# Fitting a minibinder to a cyanobacterial response regulator

A tryptophan on one of the target's helices gives this site its character, offering a broad aromatic ring amid nonpolar and charged neighbours. The target is a response regulator receiver protein from Cyanophyceae, and the binder is a helical minibinder of 71 residues.

Target sequence: MNKVLVVDDSLTDRKVVSAYLEQAGLTVLDASSAEEAMDKLTQYQPSLIVLDVVMGGKSGFEMCRTLKAEQSTKPIPIILCSSKSTEADKMWGNVVGADAYLTKPVNRDELINKVKQLINR

Starting binder: SNPKVDAVNNSLQELKKGTYTDEQKVPVTIKAQKLYVMADALLKAETDPKERAKIEALLDELFDFIDLMLQ

Predicted starting complex, target first:
Amino acid sequence: MNKVLVVDDSLTDRKVVSAYLEQAGLTVLDASSAEEAMDKLTQYQPSLIVLDVVMGGKSGFEMCRTLKAEQSTKPIPIILCSSKSTEADKMWGNVVGADAYLTKPVNRDELINKVKQLINR
Amino acid sequence: SNPKVDAVNNSLQELKKGTYTDEQKVPVTIKAQKLYVMADALLKAETDPKERAKIEALLDELFDFIDLMLQ
Repeated sequence: MNKVLVVDDSLTDRKVVSAYLEQAGLTVLDASSAEEAMDKLTQYQPSLIVLDVVMGGKSGFEMCRTLKAEQSTKPIPIILCSSKSTEADKMWGNVVGADAYLTKPVNRDELINKVKQLINR
Repeated sequence: SNPKVDAVNNSLQELKKGTYTDEQKVPVTIKAQKLYVMADALLKAETDPKERAKIEALLDELFDFIDLMLQ
């Protein structure tokens, strides 16, 4: 059972991403903050995380850095999503350990292709 | 202490003195990100716990600066 954790403080953005993943036959766990996501990671072992960069409180970059530093979560692939996609944003995603960086608005086929590539590696 | 670590810290402190327009923030942020990569490599090569703690603090300071610049 492949579960995908979707972390985004925008209800609209979170629901769009979740719907795309569910249409592709994936089971989705939702979180509206980094804190809620960290709590769910104590209970579940998702196969992949889709993580919004711009959130109230801790950023998706900070959350990604934290998850990649911990042995229990380090193996989980992380896709960052953001409306901000400058060269500096994409470089920072790579440096903090993200496995992919997608620009909002999220394209369904691009998201699903990337998710399948990362889960199957 | 490690002179390469000191050089990274000195470069960061110089960057922190500046005031930047939006155009200037991109190259400054990229420079800070390169400093972060250098400090991370230095951490991986360091075995002394006290020196590792110094590098970890530098990485945290670099992270905060980069996060500020990306906002």

That tryptophan is the target's W92, and the binder faces it with helices 2 and 3. Every structure and binding outcome here is a computed prediction, not a measurement. Each variant mutates the binder and is compared with the template, meaning the best design so far.

## 1. D67→E

Problem: Is D67→E, on helix 3, expected to enhance or reduce affinity?

Solution: It is expected to enhance it greatly. Aspartate only grazes the target's S59, whereas glutamate hydrogen-bonds to the target's S59 and W92 and rests against its F61. The charge is unchanged, so the likely advantage is reach: an extra methylene carries the carboxylate to its partners. E67 joins the template.

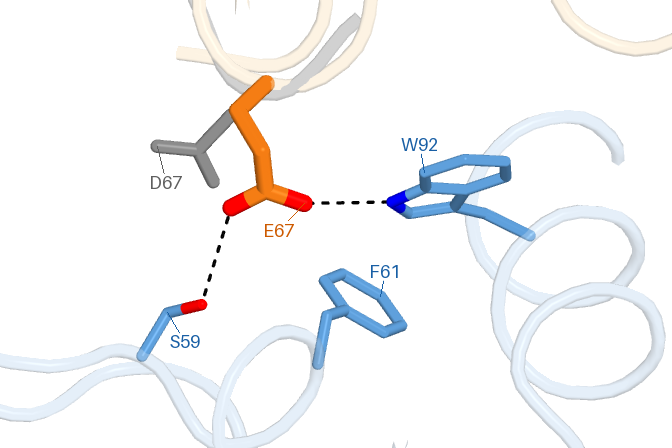
D67→E, with the old side chain in gray, the new one in orange and the target's S59, F61 and W92 in blue. Each close-up shows one of several predicted models, with close polar atoms joined by dashes; some don't hold up in repeat predictions, and the text doesn't count them.

## 2. V37→W

Problem: Does V37→W, on helix 2, weaken predicted binding?

Solution: Yes, severely. Valine sits against the target's V95, but with tryptophan the binder has no reliable modelled placement on the target. The large ring probably cannot fit where the two helices meet. The template keeps V37.

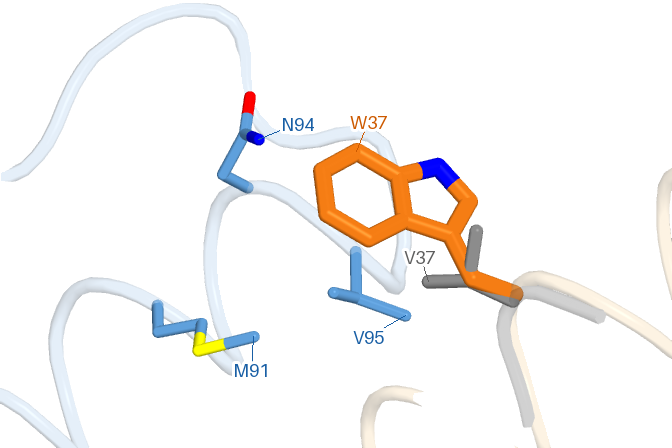
V37→W, shown with the target's M91, N94 and V95.

## 3. L59→H

Problem: True or false: relative to the template, L59→H on helix 3 is predicted to favor binding.

Solution: False; predicted binding stays about the same. Leucine makes only marginal contact with the target's R65. Histidine forms a hydrogen bond to it, but the binder's Y36 stops packing against that same arginine. The gain and the loss may cancel, and L59 stays.

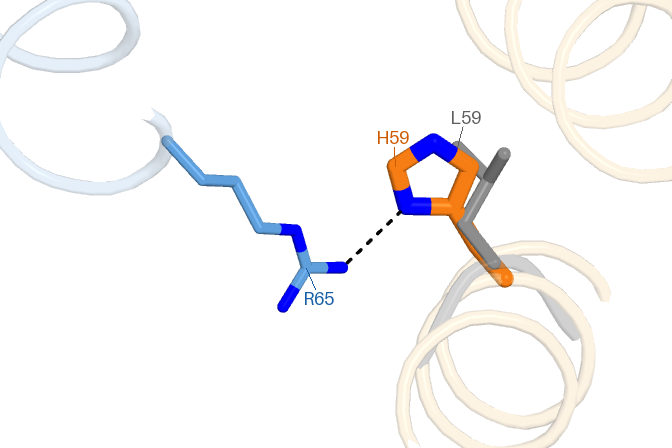
L59→H, shown with the target's R65.

## 4. I66→V

Problem: Is I66→V, on helix 3, expected to raise or lower affinity?

Solution: It is expected to raise it. Both side chains lie against the target's W92, so the contacts do not explain the gain. Valine is one carbon smaller and may simply sit more comfortably beside the ring. V66 is carried forward.

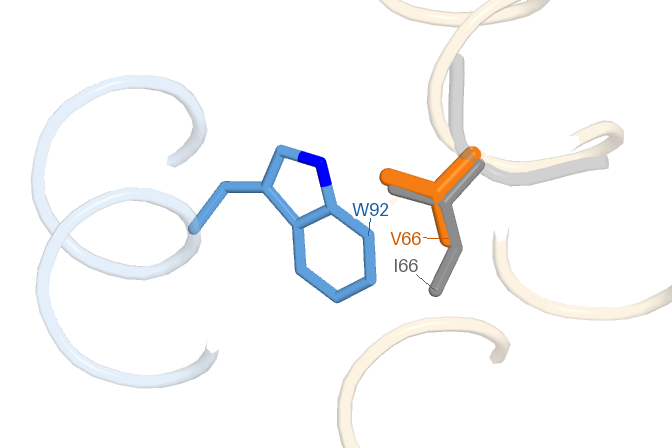
I66→V, shown with the target's W92.

## 5. E67→K

Problem: Does E67→K, on helix 3, weaken modelled binding?

Solution: Yes, by a wide margin. Glutamate's hydrogen bonds to the target's S59 and W92 disappear, along with its packing against F61, and lysine merely brushes the target's E62. Lysine has length, but its amine cannot accept hydrogen bonds as a carboxylate does, which probably accounts for the loss. E67 stays.

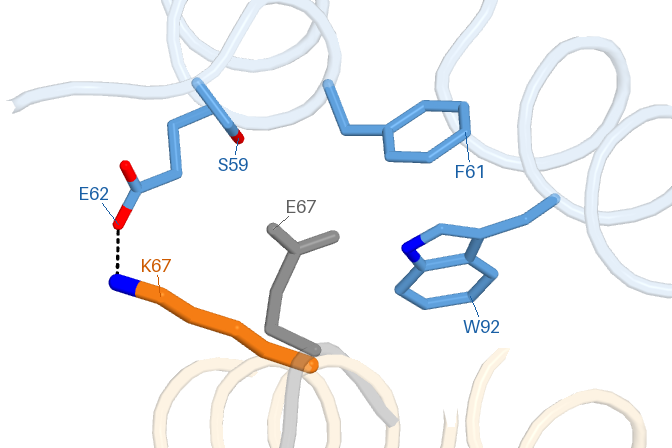
E67→K, shown with the target's S59, F61, E62 and W92.

## 6. Q33→V

Problem: True or false: Q33→V, on helix 2, is predicted to favor binding.

Solution: False; binding is predicted to be essentially unaffected. Glutamine hydrogen-bonds to the backbone of the target's A88 and lies against its M91 and W92. Valine gives up the bond, keeps the packing and adds the target's V95. Nearby, the binder's T29 settles against the target's A88, and its I30 against E87 and A88. The extra packing seems to offset the lost bond, and the template keeps Q33.

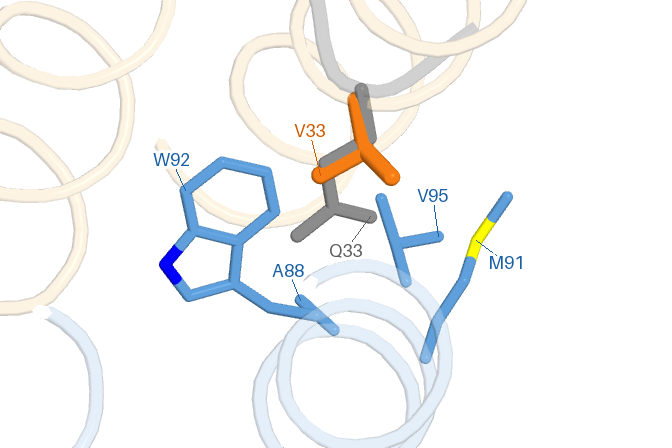
Q33→V, shown with the target's A88, M91, W92 and V95.

## 7. L70→W

Problem: Is L70→W, near the end of helix 3, expected to enhance or reduce affinity?

Solution: It is expected to reduce it sharply. Leucine nestles against the target's A88 and W92 and makes a backbone hydrogen bond to the target's K84. With tryptophan, no dependable bound arrangement emerges. Both residues are hydrophobic, so size or shape is the likely problem. L70 stays.

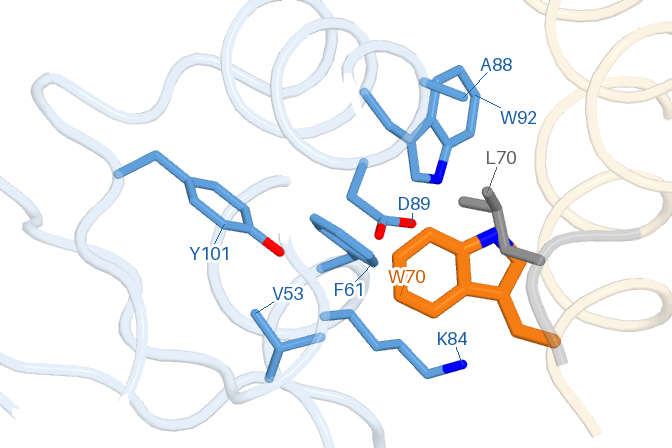
L70→W, shown with target residues including F61, K84, A88, D89 and W92.

## 8. V37→F

Problem: Does V37→F, on helix 2, weaken predicted binding?

Solution: Yes, greatly. Valine's contact with the target's V95 is lost, and phenylalanine finds no lasting partner on the target. Taken with the tryptophan variant, this suggests that the position has room for a compact side chain but not an aromatic ring. V37 remains.

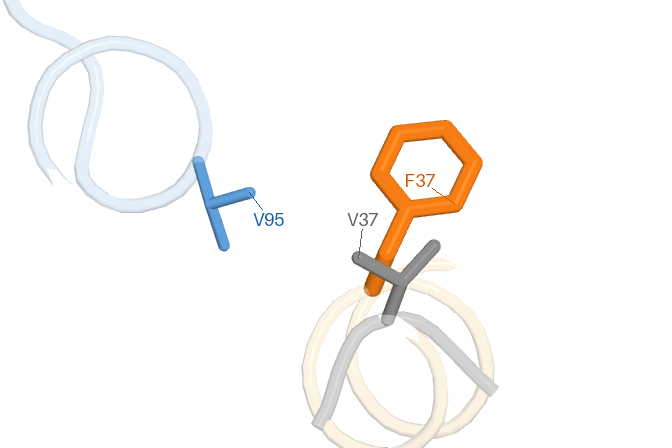
V37→F, shown with the target's V95.

## 9. Y36→A

Problem: True or false: relative to the template, Y36→A on helix 2 is predicted to favor binding.

Solution: False; it is predicted to disfavor binding strongly. Tyrosine hydrogen-bonds to the target's R65 and spreads across R65, W92 and V95. Alanine removes both ring and hydroxyl, and the binder can no longer be placed with confidence. The tyrosine appears to act as an anchor, and the template retains it.

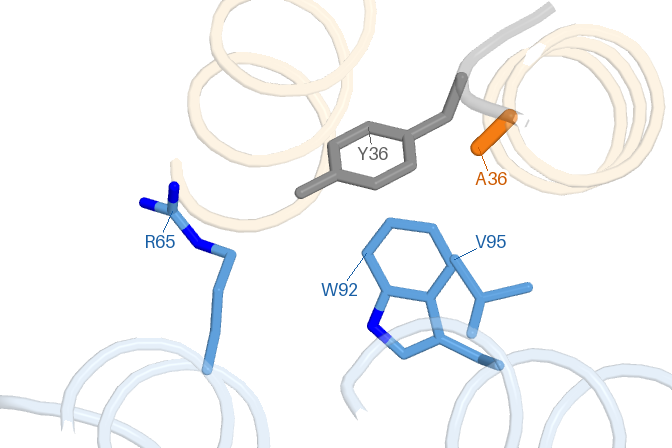
Y36→A, shown with the target's R65, W92 and V95.

## 10. E67→D

Problem: Is E67→D, on helix 3, expected to raise or lower affinity now that the template carries V66?

Solution: It is expected to lower it greatly. Aspartate manages a hydrogen bond to the target's S59, but loses glutamate's bond to W92 and its contact with F61. This mirrors the first variant and suggests that the acid must be long enough to reach the target's aromatic residues. E67 stays.

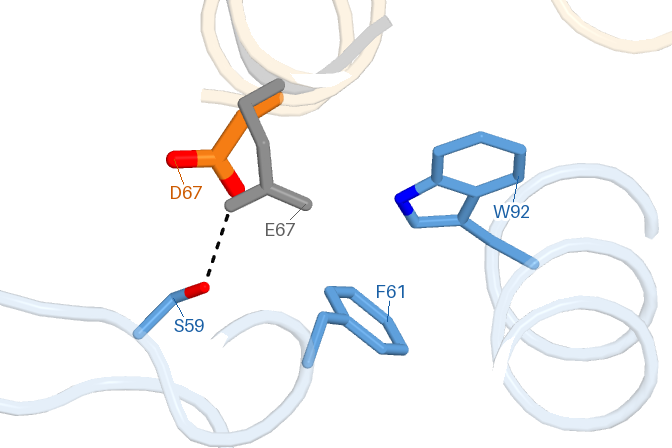
E67→D, shown with the target's S59, F61 and W92.

## 11. Y36→V

Problem: Does Y36→V, on helix 2, weaken computed binding?

Solution: Yes, drastically. Where tyrosine bridges the target's R65, W92 and V95, valine leaves the whole bound arrangement uncertain. Hydrophobicity alone seems insufficient, since a short branched side chain offers neither the span of the ring nor its hydrogen-bonding hydroxyl. Y36 is kept.

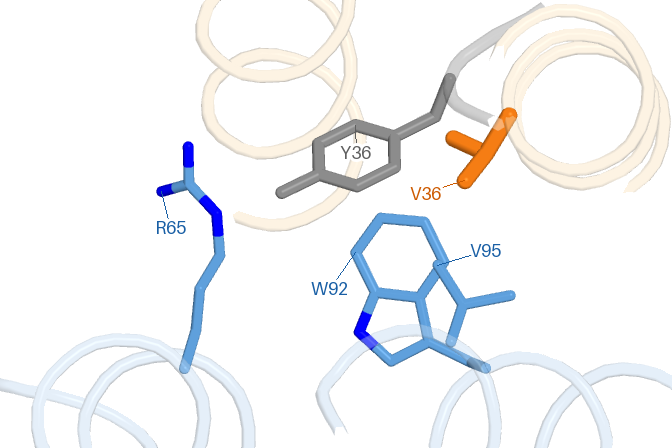
Y36→V, shown with the target's R65, W92 and V95.

## 12. K34→A

Problem: True or false: K34→A, on helix 2, is predicted to favor binding.

Solution: False; predicted binding hardly moves. In this template lysine only skims the target's M91, and alanine makes no persistent contact. There is apparently little to lose at this edge of the interface. K34 stays.

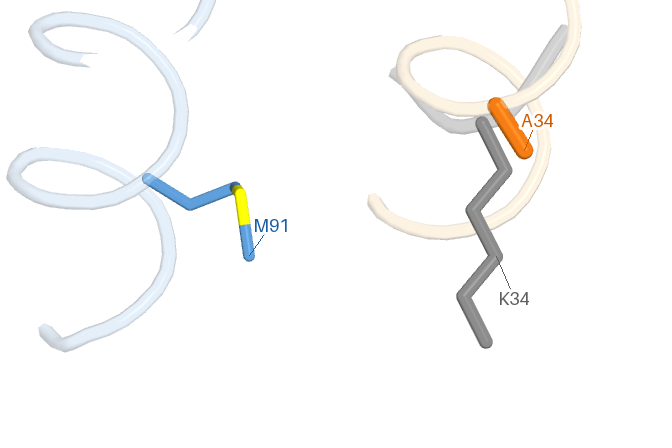
K34→A, shown with the target's M91.

## 13. T21→S

Problem: Is T21→S, in a binder loop, expected to enhance or reduce affinity?

Solution: It is expected to do neither. Neither threonine nor serine engages the target steadily, and exchanging one small hydroxyl-bearing residue for another probably leaves the loop much as it is. The template keeps T21.

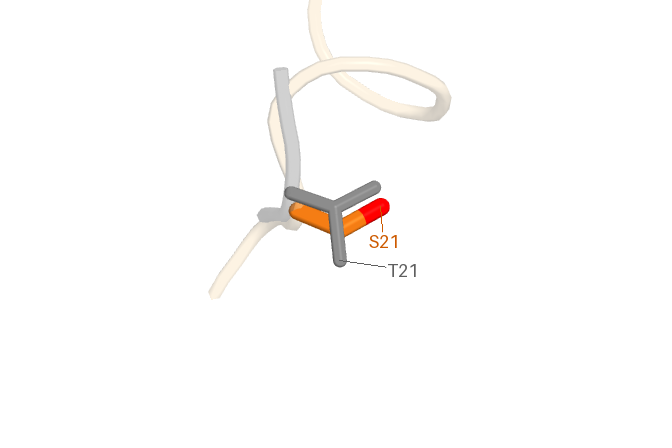
T21→S, with no target residue near enough to be drawn.

## 14. T29→A and Q33→I

Problem: Do T29→A and Q33→I, made together on helix 2, weaken predicted binding?

Solution: No, they are predicted to strengthen it. Position 29 only grazes the target's A88, before and after. At 33, isoleucine gives up glutamine's hydrogen bond to the A88 backbone but fits against the target's A88, M91, W92 and V95. The binder's V26 also gains contact with the target's T86, and its I30 with the target's E87 and A88.

Broader nonpolar packing is a plausible cause. Valine at 33 makes no clear difference, so the gain could come from isoleucine's extra carbon, from the smaller residue at 29, or from both. Neither mutation is tested alone, and both enter the template.

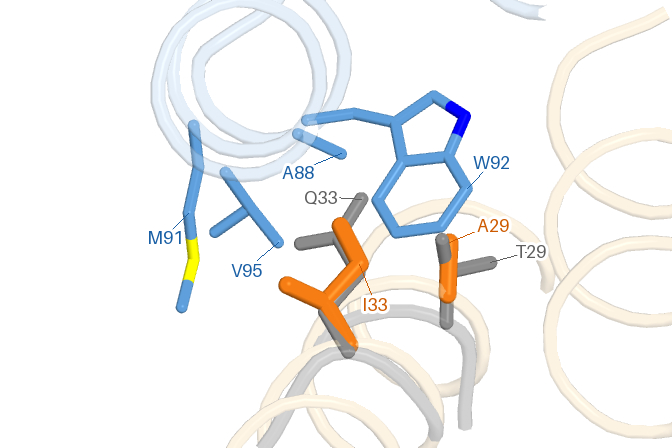
T29→A and Q33→I, shown with the target's A88, M91, W92 and V95.

## 15. V66→Y

Problem: True or false: relative to the template, V66→Y on helix 3 is predicted to favor binding.

Solution: False; it is predicted to disfavor binding heavily. Tyrosine keeps valine's contact with the target's W92 and adds hydrogen bonds to its D89 and A88 backbone, while the binder's F63 picks up the target's V96. However, the binder's V26 loses the target's T86, and its I30 loses E87 and A88. The bulky ring may wedge that end of helix 2 away, costing more than the new bonds return. V66 stays.

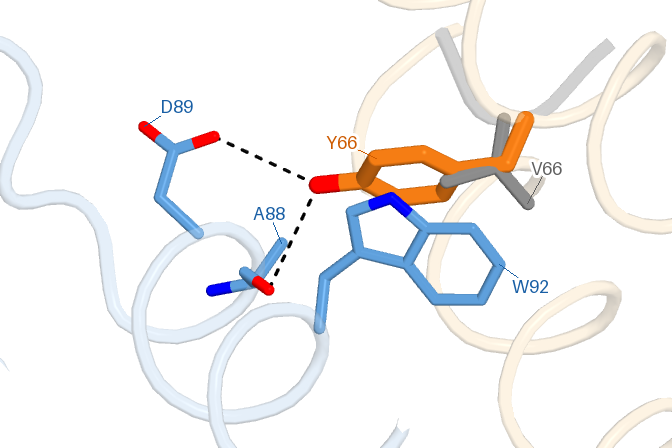
V66→Y, shown with the target's A88, D89 and W92.

## 16. A29→S and Y36→Q

Problem: Are A29→S and Y36→Q, together on helix 2, expected to raise or lower affinity?

Solution: They are expected to lower it greatly. Serine, like alanine, scarcely meets the target's A88. Glutamine keeps tyrosine's contact with the target's V95 but not those with R65 and W92. Elsewhere the binder's V26 parts from the target's T86, and its I30 from E87 and M91. The binder's F63 gains the target's V96, but its E67 now lies near the target's E62, a like charge.

The other variants at 36 make the missing tyrosine the main suspect, although this pair cannot separate the two mutations. Neither is kept.

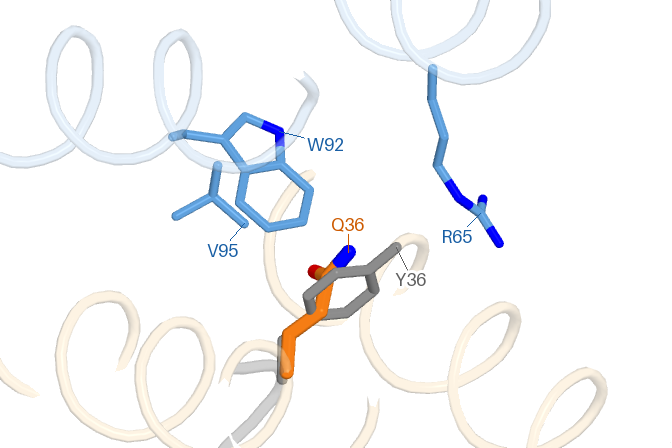
Y36→Q, shown with the target's R65, W92 and V95.

## 17. Y36→E

Problem: Does Y36→E, on helix 2, weaken modelled binding?

Solution: Yes, severely. Glutamate could in principle pair with the target's R65, but it loses tyrosine's hold on that residue, instead hydrogen-bonding to the target's W92 while still touching V95. The binder's E67 gains packing against W92 but comes close to the target's negatively charged E62. The binder's V26 loses the target's T86, and its I30 loses E87 and M91. A flexible acid seems unable to support the interface as the ring does, and Y36 stays.

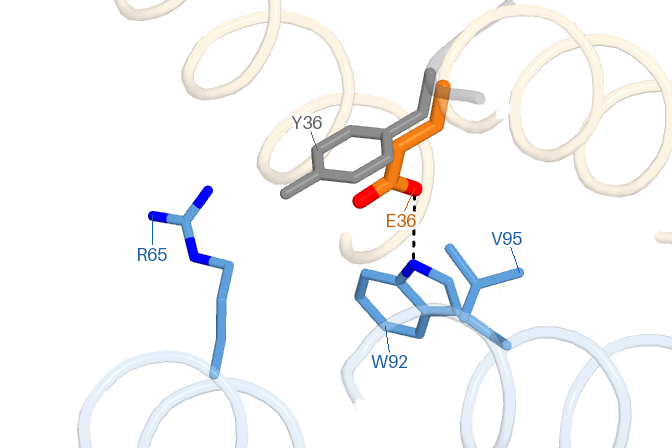
Y36→E, shown with the target's R65, W92 and V95.

## The resulting design

The best design overall is variant 14, which carries T29→A, Q33→I, I66→V and D67→E. It is predicted to bind far better than the starting binder, and its interface is modelled with confidence.

Final binder: SNPKVDAVNNSLQELKKGTYTDEQKVPVAIKAIKLYVMADALLKAETDPKERAKIEALLDELFDFVELMLQ

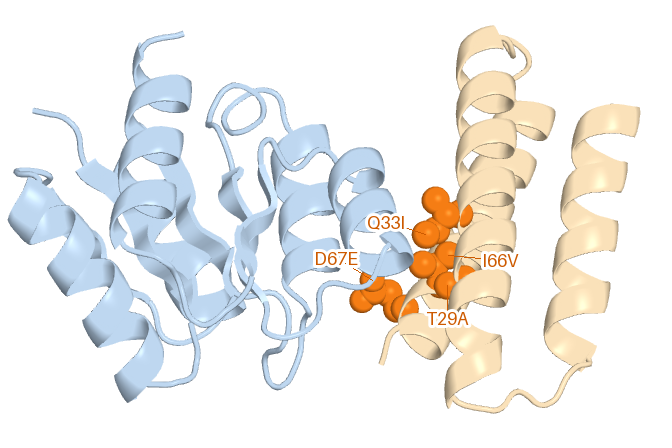
The whole final complex, with the target in pale blue, the binder in pale orange and the side chains that differ from the start as orange spheres.

## What this target wants from a binder

The predictions favor surrounding the target's W92 with closely fitting side chains. On binder helix 2, they favor tyrosine at 36, spanning the target's R65, W92 and V95, and a compact valine at 37. Isoleucine at 33, paired with alanine at 29, covers the nonpolar surface from the target's A88 to V95.

On binder helix 3, they favor glutamate at 67, which has the length and chemistry to bond with the target's S59 and W92, along with a small valine at 66 and leucine at 70. The binder's F63 also lies against W92, and its D60 forms a salt bridge with the target's R65, though no variant tests either. The mutations tried at binder positions 21, 34 and 59 make little predicted difference.

The predictions argue against aromatic bulk at binder positions 37, 66 and 70, against replacing Y36 with a small or flexible side chain, and against shortening E67 or reversing its charge. They also caution against adding a hydrogen bond at the expense of the packing around it.